# Mutations in a minibinder designed against a polyketide cyclase

The target was a polyketide cyclase from Actinomycetes.

Target sequence: MSRNVRELRCTPEDVFRVLGDGWLYPSWVVGASRMREVDEAWPQAGSELHHSVGVWPALINDKTVVEQCESPRRMVLRARGWPVGEARVTIDIKPRGERCVVRIQEEPIAGPGLLVPAPIMDVLLHWRNDETLHRLAYLAEGMGQRSSEQSTGEREMQDSAEKGSTTG

Starting minibinder: QPPNTLTEEEEEEGLEAILGLAARDRALYKAGKLTEADIDAYPDELEAIHEYLRENLYPDPFSPAEVALNRELHDYWDNWTEESQ

This is the structural model for those sequences.
Amino acid sequence: MSRNVRELRCTPEDVFRVLGDGWLYPSWVVGASRMREVDEAWPQAGSELHHSVGVWPALINDKTVVEQCESPRRMVLRARGWPVGEARVTIDIKPRGERCVVRIQEEPIAGPGLLVPAPIMDVLLHWRNDETLHRLAYLAEGMGQRSSEQSTGEREMQDSAEKGSTTG
Amino acid sequence: QPPNTLTEEEEEEGLEAILGLAARDRALYKAGKLTEADIDAYPDELEAIHEYLRENLYPDPFSPAEVALNRELHDYWDNWTEESQ
């Protein structure tokens, strides 16, 4: 099982804002492409993303299913892809002051991927998921910065309105 | 030790581009207008952005600094307690 970790300069909620937007999935998951459909219930447990790979008419329908979602701490996905098979991806988020640490764990659970020796598979997945974490960090930190700037602007307006020129 | 060579504006432009691609395909999907050409274009445009970010922002995963940081974070994770939640 591969394990990748990264510290992100945002909150766990900022990370989950990205995870919770299924249309962003290909923008951070290395190897995900050709998004066709996102369930309206995403990211609730049981909800799905639908995408395909290949060249017509040899298209393979791939889907990713949420096994578990505990916002903002944990998401467990089953990623399915013919002919490689199925893998479980576990994303855990722990707060660390004003930052957080994200861990991605991935293991093949069914299909031809089980035939690849674990040390080799772990190296390949480690390479892929290291970039996945960089992409996730870019999105989550960027969106978190926008949210923080918006909240600060709102607080400054409220403070100005509250203090009004009552004394001059 | 990847030097971040991007300006704040360049980082923001990349973010806006990615968010815009997702929003475009979501809107086309909701309208029943998402085509195979749109589906195919999205990953190509994303890859161009990520190649740019990889060259200018993302650190080398095999650099000694990244390896050491990764070890430290794994140790942090292994010593985490539920009180820290």
């Amino acid at each position: 099982m591969s394990r990748n970790v990264r510290e992100l300069r945002c909150t766990p909620e900022d990370v989950f804002r990205v995870l919770g937007d299924g249309w962003l999935y290909p923008s951070w998951v290395v190897g995900a492409s050709r998004m066709r459909e996102v369930d309206e219930a995403w990211p609730q447990a049981g909800s799905e993303l639908h995408h395909s790979v290949g060249v017509w008419p040899a298209l393979i329908n791939d889907k990713t299913v949420v096994e578990q979602c505990e916002s903002p701490r944990r998401m467990v996905l089953r990623a399915r892809g013919w002919p490689v098979g199925e893998a479980r991806v576990t994303i855990d988020i722990k707060p660390r002051g004003e930052r957080c640490v994200v861990r991605i764990q991935e293991e093949p659970i069914a299909g031809p991927g089980l035939l690849v020796p674990a040390p080799i598979m772990d190296v390949l997945l480690h390479w892929r998921n290291d970039e996945t974490l960089h992409r996730l960090a870019y999105l989550a930190e960027g969106m978190g910065q926008r949210s923080s700037e918006q909240s600060t602007g709102e607080r400054e307006m409220q403070d100005s309105a509250e203090k009004g020129s009552t004394t001059g | 030790q990847p030097p971040n060579t991007l300006t704040e504006e360049e980082e923001e432009e990349g973010l806006e581009a990615i968010l815009g691609l997702a929003a475009r395909d979501r809107a086309l999907y909701k309208a029943g207008k998402l085509t195979e050409a749109d589906i195919d274009a999205y990953p190509d445009e994303l890859e161009a952005i990520h190649e740019y970010l990889r060259e200018n922002l993302y650190p080398d995963p095999f650099s000694p600094a990244e390896v050491a940081l990764n070890r430290e974070l794994h140790d942090y994770w292994d010593n985490w307690t539920e009180e820290s939640q």

All structures and binding outcomes reported here were computed rather than measured.

## The helical contacts

In the first trial, the binder variant Ile18Val/Leu73Lys was predicted to bind less well than the starting design. In helix 1, the shorter Val18 kept the target's Leu139 but no longer reached Tyr138. In helix 4, Lys73 gained a salt bridge to the target's Glu7, but gave up packing on Arg6 and Val101 and brought its charge near Arg96. The lost packing may have outweighed the new ion pair, although neither mutation was tested alone.

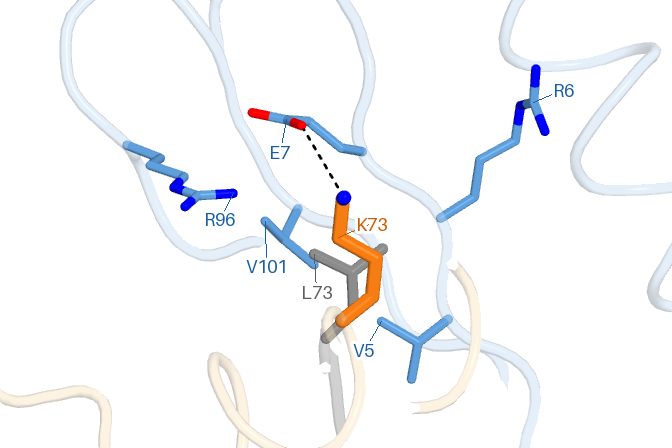
Leu73Lys beside target Val5, Arg6, Glu7, Arg96 and Val101, with the old side chain gray, the new one orange and the target's residues blue. The close-ups each come from a single predicted structure, whose polar contacts are dashed; some don't hold up in repeat predictions, and the text doesn't count them.

Glu11Arg, in helix 1, appeared inconsequential for predicted binding. Arginine added packing against the target's Tyr138 and retained the hydrogen bond to it. Because that bond used the binder's backbone, it could plausibly survive a reversal of side-chain charge.

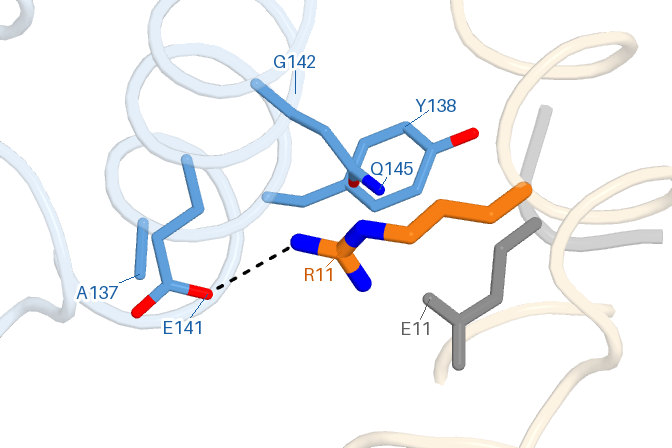
Glu11Arg with target Ala137, Tyr138, Glu141, Gly142 and Gln145.

Glu12Pro/Leu53Tyr made predicted binding much weaker. Pro12 lost the salt bridge to the target's Arg146. In helix 3, Tyr53 still packed on the target's Tyr138 and added a hydrogen bond, but binder Leu57 lost contact with that ring, and binder Tyr58 with Arg135. Proline may have disturbed helix 1, or the larger tyrosine may have displaced its neighbours.

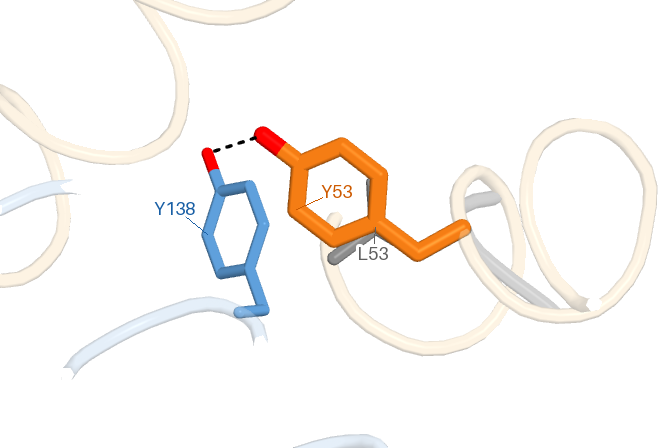
Leu53Tyr beside target Tyr138.

His50Asp, also in helix 3, was judged detrimental in the prediction. Histidine had hydrogen-bonded to the backbone of the target's Ser27 and packed against Arg135. Aspartate exchanged both contacts for a salt bridge to Arg135, evidently a poor trade, perhaps because the acidic Glu131 of the target also lay nearby.

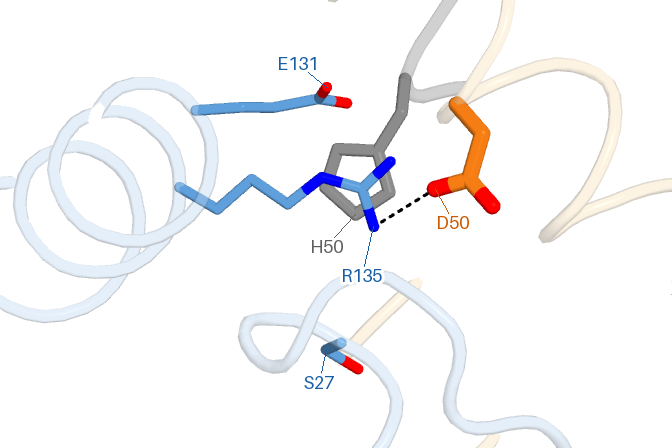
His50Asp with target Ser27, Glu131 and Arg135.

## Helix 1 along the target's aromatic residues

Ala22Ser/Asp25Glu appeared severely detrimental to predicted binding. Ala22 had rested on the target's Trp23 and Leu24, and Asp25 on Trp23. The variant could not be placed on the target with confidence, so its contacts were unknown. A hydroxyl against this hydrophobic patch, or a longer acid beside the indole, might each have been responsible.

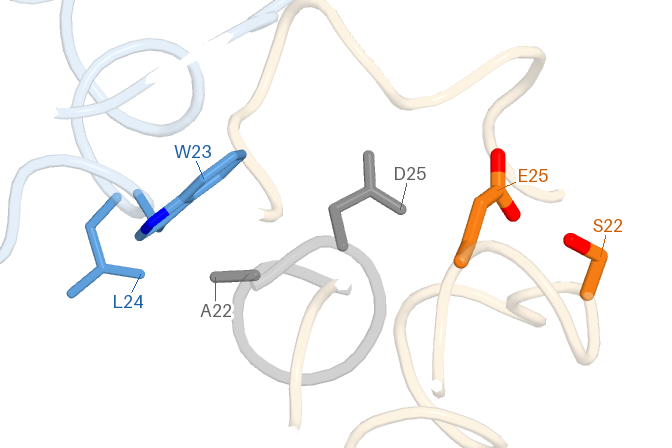
Ala22Ser/Asp25Glu near target Trp23 and Leu24, with the variant laid onto the earlier design's pose.

Glu11Phe/Leu15Ile weakened predicted binding. Phe11 packed on the target's Tyr138 and Gly142, while Ile15 kept Tyr138, Leu139 and Gly142 but lost Arg146. Both positions lost their backbone hydrogen bonds to Tyr138, and binder Ile18, Tyr58 and Pro59 shed contacts too. The added ring or the β-branched isoleucine may have altered how the helix sat.

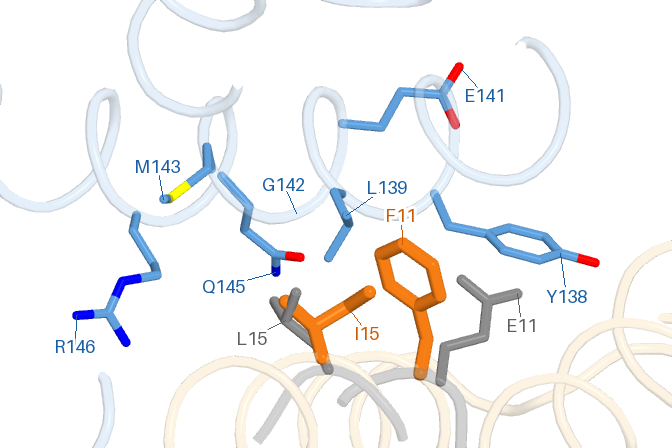
Leu15Ile and Glu11Phe with target Tyr138, Leu139, Gly142 and Arg146 among the surrounding residues.

## Helix 2 and the loops

For Glu36Ala/Tyr58Glu, the computed verdict was unfavourable. Ala36, in helix 2, could not keep the salt bridge to the target's Arg36. In the loop after helix 3, Glu58 made no stable contact where tyrosine had lain against the target's His134 and Arg135. Binder Glu66 also lost its salt bridge to Arg6, leaving several possible causes.

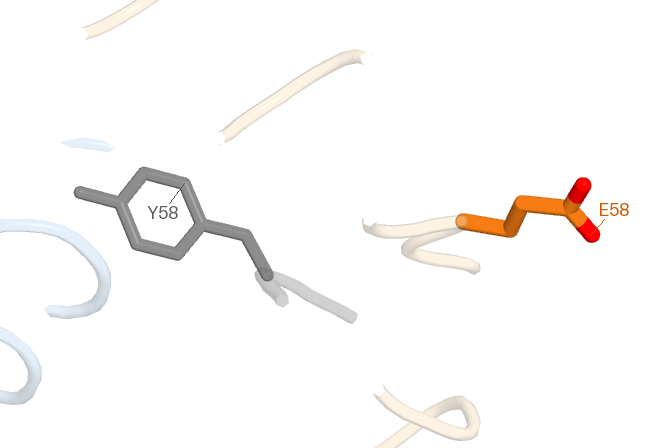
Tyr58Glu, with the old binder laid onto the new pose and no target residue close enough to be drawn.

Glu11Arg/Tyr42Arg appeared beneficial to predicted binding and replaced the starting design as the running best. Arg11 kept the backbone hydrogen bond to the target's Tyr138, though it lay near the like-charged Arg9. In the loop after helix 2, Tyr42 had packed on the target's Pro26 and hydrogen-bonded to the backbone of Trp23; Arg42 instead made a backbone hydrogen bond to Arg34. Since Glu11Arg alone had been neutral, the gain probably came from Tyr42Arg or from the combination, but the contacts did not readily explain it. Both mutations were carried forward.

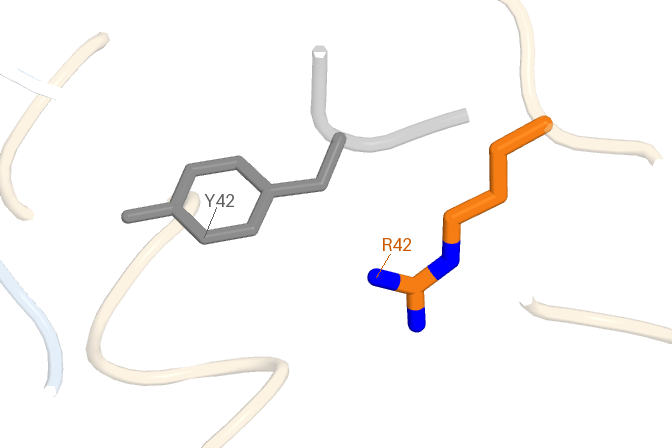
Tyr42Arg, with the old binder laid onto the new pose and no target residue near enough to be shown.

## Contacts from Arg135 to Arg146 of the target

His50Asn left predicted binding about the same as that of the running best. Asparagine still packed on the target's Arg135 but lost the hydrogen bond to Ser27. That bond therefore seemed dispensable, and the earlier cost of aspartate more likely reflected its charge or the lost packing.

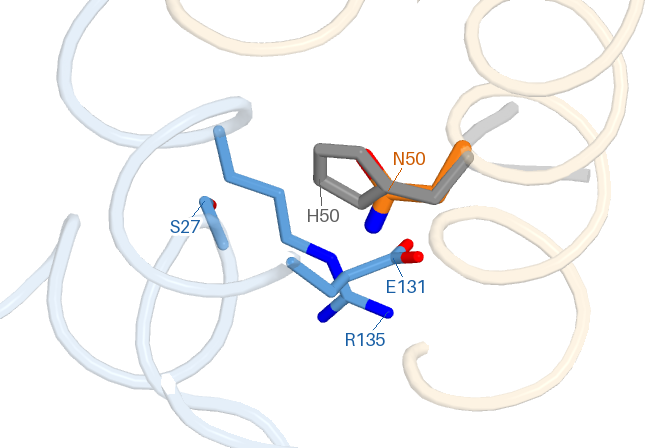
His50Asn with target Ser27, Glu131 and Arg135.

Modelling of Glu12Asp gave a neutral verdict. The shorter acid no longer reached the target's Arg146, while binder Tyr76 and Trp77 picked up contacts in helix 4. Loss of this salt bridge alone was thus unlikely to explain the large drop with Glu12Pro/Leu53Tyr.

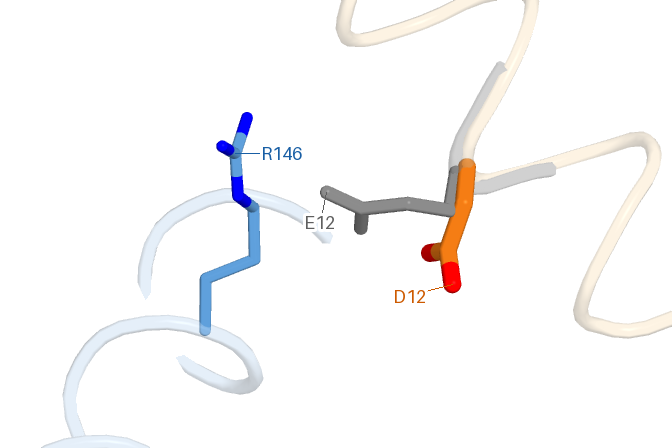
Glu12Asp beside target Arg146.

Leu15Phe/Tyr58Asp appeared strongly detrimental to predicted binding. Phe15 reached the target's Met143 at the expense of Arg146, while binder Leu19 lost Met143 and Glu12 lost its salt bridge, suggesting that the ring crowded the site. Asp58 kept the target's His134 but lost Arg135, and the adjacent binder Pro59 came away from His134. The penalty could not be divided between the two mutations.

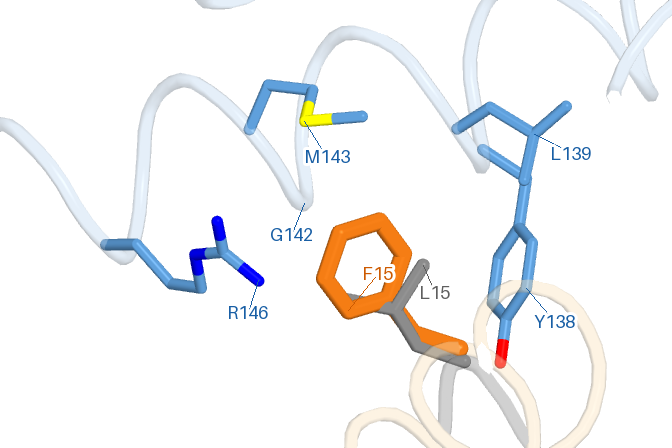
Leu15Phe with target Tyr138, Leu139, Gly142, Met143 and Arg146.

Leu15Pro made predicted binding weaker. Proline still touched the target's Tyr138, Leu139 and Gly142, but not Arg146. Backbone hydrogen bonding to Tyr138 passed from binder positions 11 and 15 to Gly14, and binder Glu8 and Glu12 lost their links to Gln145 and Arg146. Proline lacks an amide hydrogen and probably distorted the helix. Like isoleucine and phenylalanine, it failed to reproduce leucine's fit.

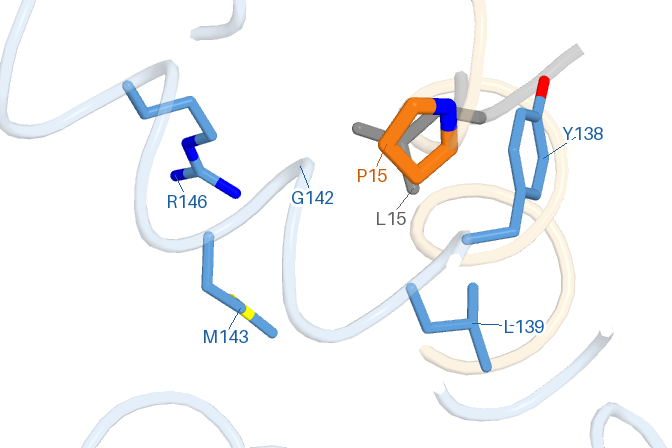
Leu15Pro with target Tyr138, Leu139, Gly142, Met143 and Arg146.

## Helix 4 against the target's strands

The predicted effect of Tyr76Trp was beneficial, and the variant became the running best. Tyr76 had by then packed only on the target's Val101, whereas Trp76 also covered Lys94, Pro95 and Arg96. Its binder neighbour Trp77 gained a backbone hydrogen bond to Lys94 and packing on Val102. The larger indole probably suited this surface because the aliphatic stems of lysine and arginine, together with proline and valine, offered a broad nonpolar bed.

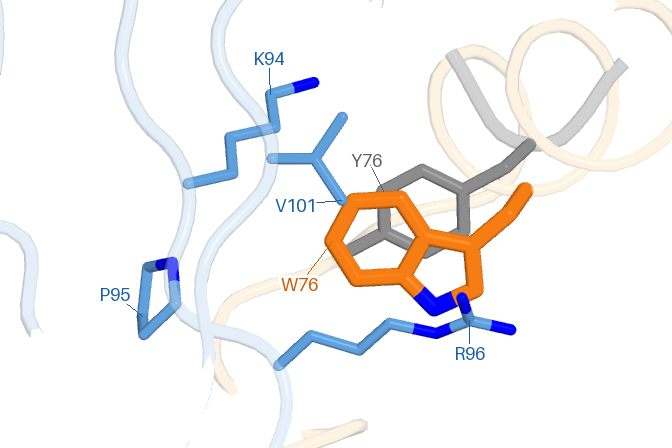
Tyr76Trp with target Lys94, Pro95, Arg96 and Val101.

## Helix 3 and its flanking loops

Asp44Gly appeared to matter little for predicted binding. It removed a salt bridge between the loop before helix 3 and the target's Arg34. However, binder Asp40 switched from Arg36 to Arg34, and binder Pro43 settled against Ser33 and Arg34, which may have compensated.

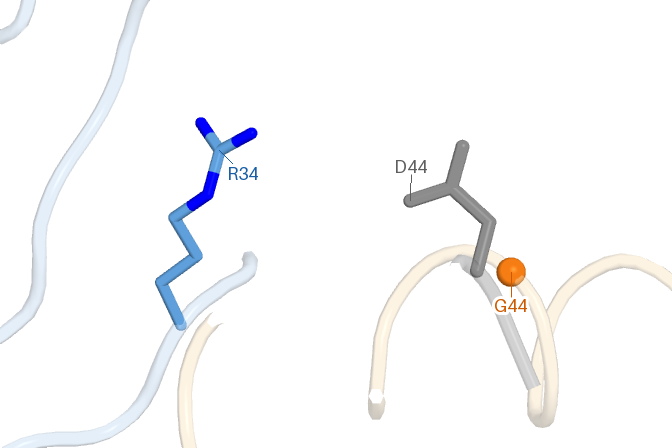
Asp44Gly beside target Arg34.

Tyr58Glu, now on its own, weakened predicted binding. Glutamate packed on and hydrogen-bonded to the target's His134, but lost Arg135 and approached the like-charged Glu131. Binder Glu16, Glu66 and Glu72 also lost salt bridges. Every variant with an acid at position 58 had lost the packing on Arg135 and fared worse, suggesting that the broad, uncharged ring was useful there.

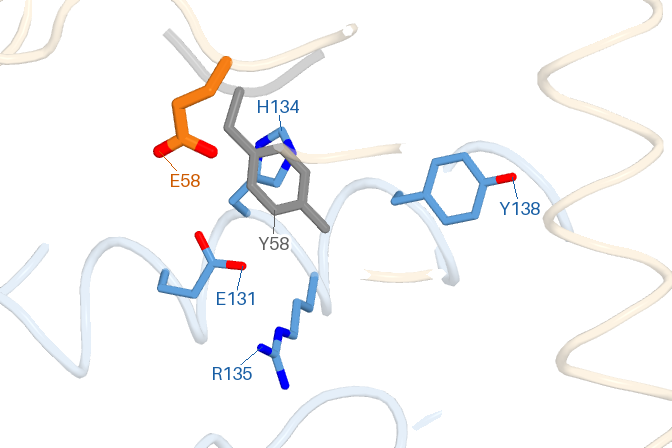
Tyr58Glu with target Glu131, His134, Arg135 and Tyr138.

Glu47Asp, in helix 3, was judged inconsequential in the prediction. Glutamate had only grazed the target's Arg135, and aspartate made no lasting contact, so there was probably little to lose.

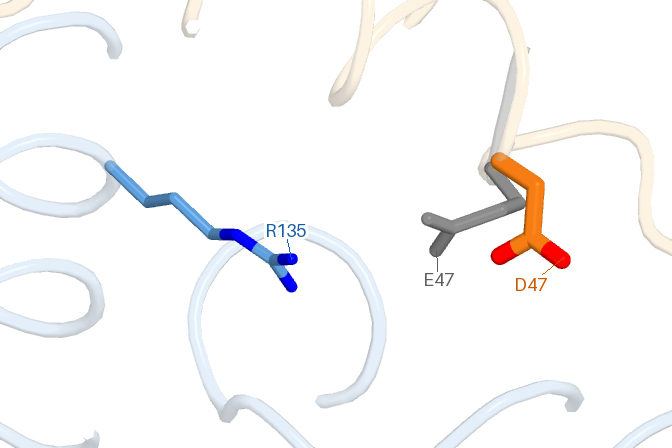
Glu47Asp near target Arg135.

## The interface as a whole

The best design overall carried Glu11Arg/Tyr42Arg/Tyr76Trp. It had a confidently modelled interface and was predicted to bind better than the starting design.

Final sequence: QPPNTLTEEEREEGLEAILGLAARDRALYKAGKLTEADIDARPDELEAIHEYLRENLYPDPFSPAEVALNRELHDWWDNWTEESQ

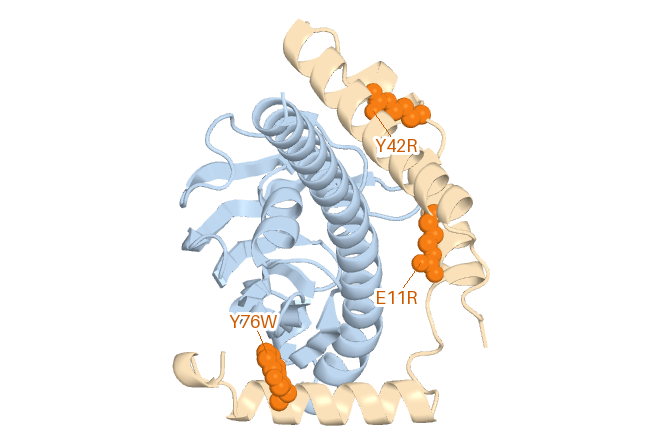
The whole final complex, with the target pale blue, the binder pale orange and the side chains that differ from the start shown as orange spheres.

The predictions favoured close packing on three regions of the target. Around its Tyr138, Leu139 and Arg135, they favoured leucine at binder position 15, an aromatic ring at 58 and a neutral polar residue, histidine or asparagine, at 50. Binder Ile18 and Leu53 also seemed worth keeping, although they were changed only in pairs. At the target's Trp23 and Leu24, the preferred arrangement was the binder's small Ala22 together with Asp25. On the target's strands, the predictions favoured a large aromatic at binder position 76, where tryptophan gave the only gain isolated to one mutation, with Leu73 and Trp77 retained alongside. Arginine at binder position 42 was favoured in the company of Arg11, for unclear reasons.

Binder positions 12, 44 and 47 tolerated the loss of their polar or marginal contacts, and position 11 tolerated a reversed charge. The predictions argued against proline in helix 1, acids at positions 50 and 58, and giving up established packing to obtain a new salt bridge.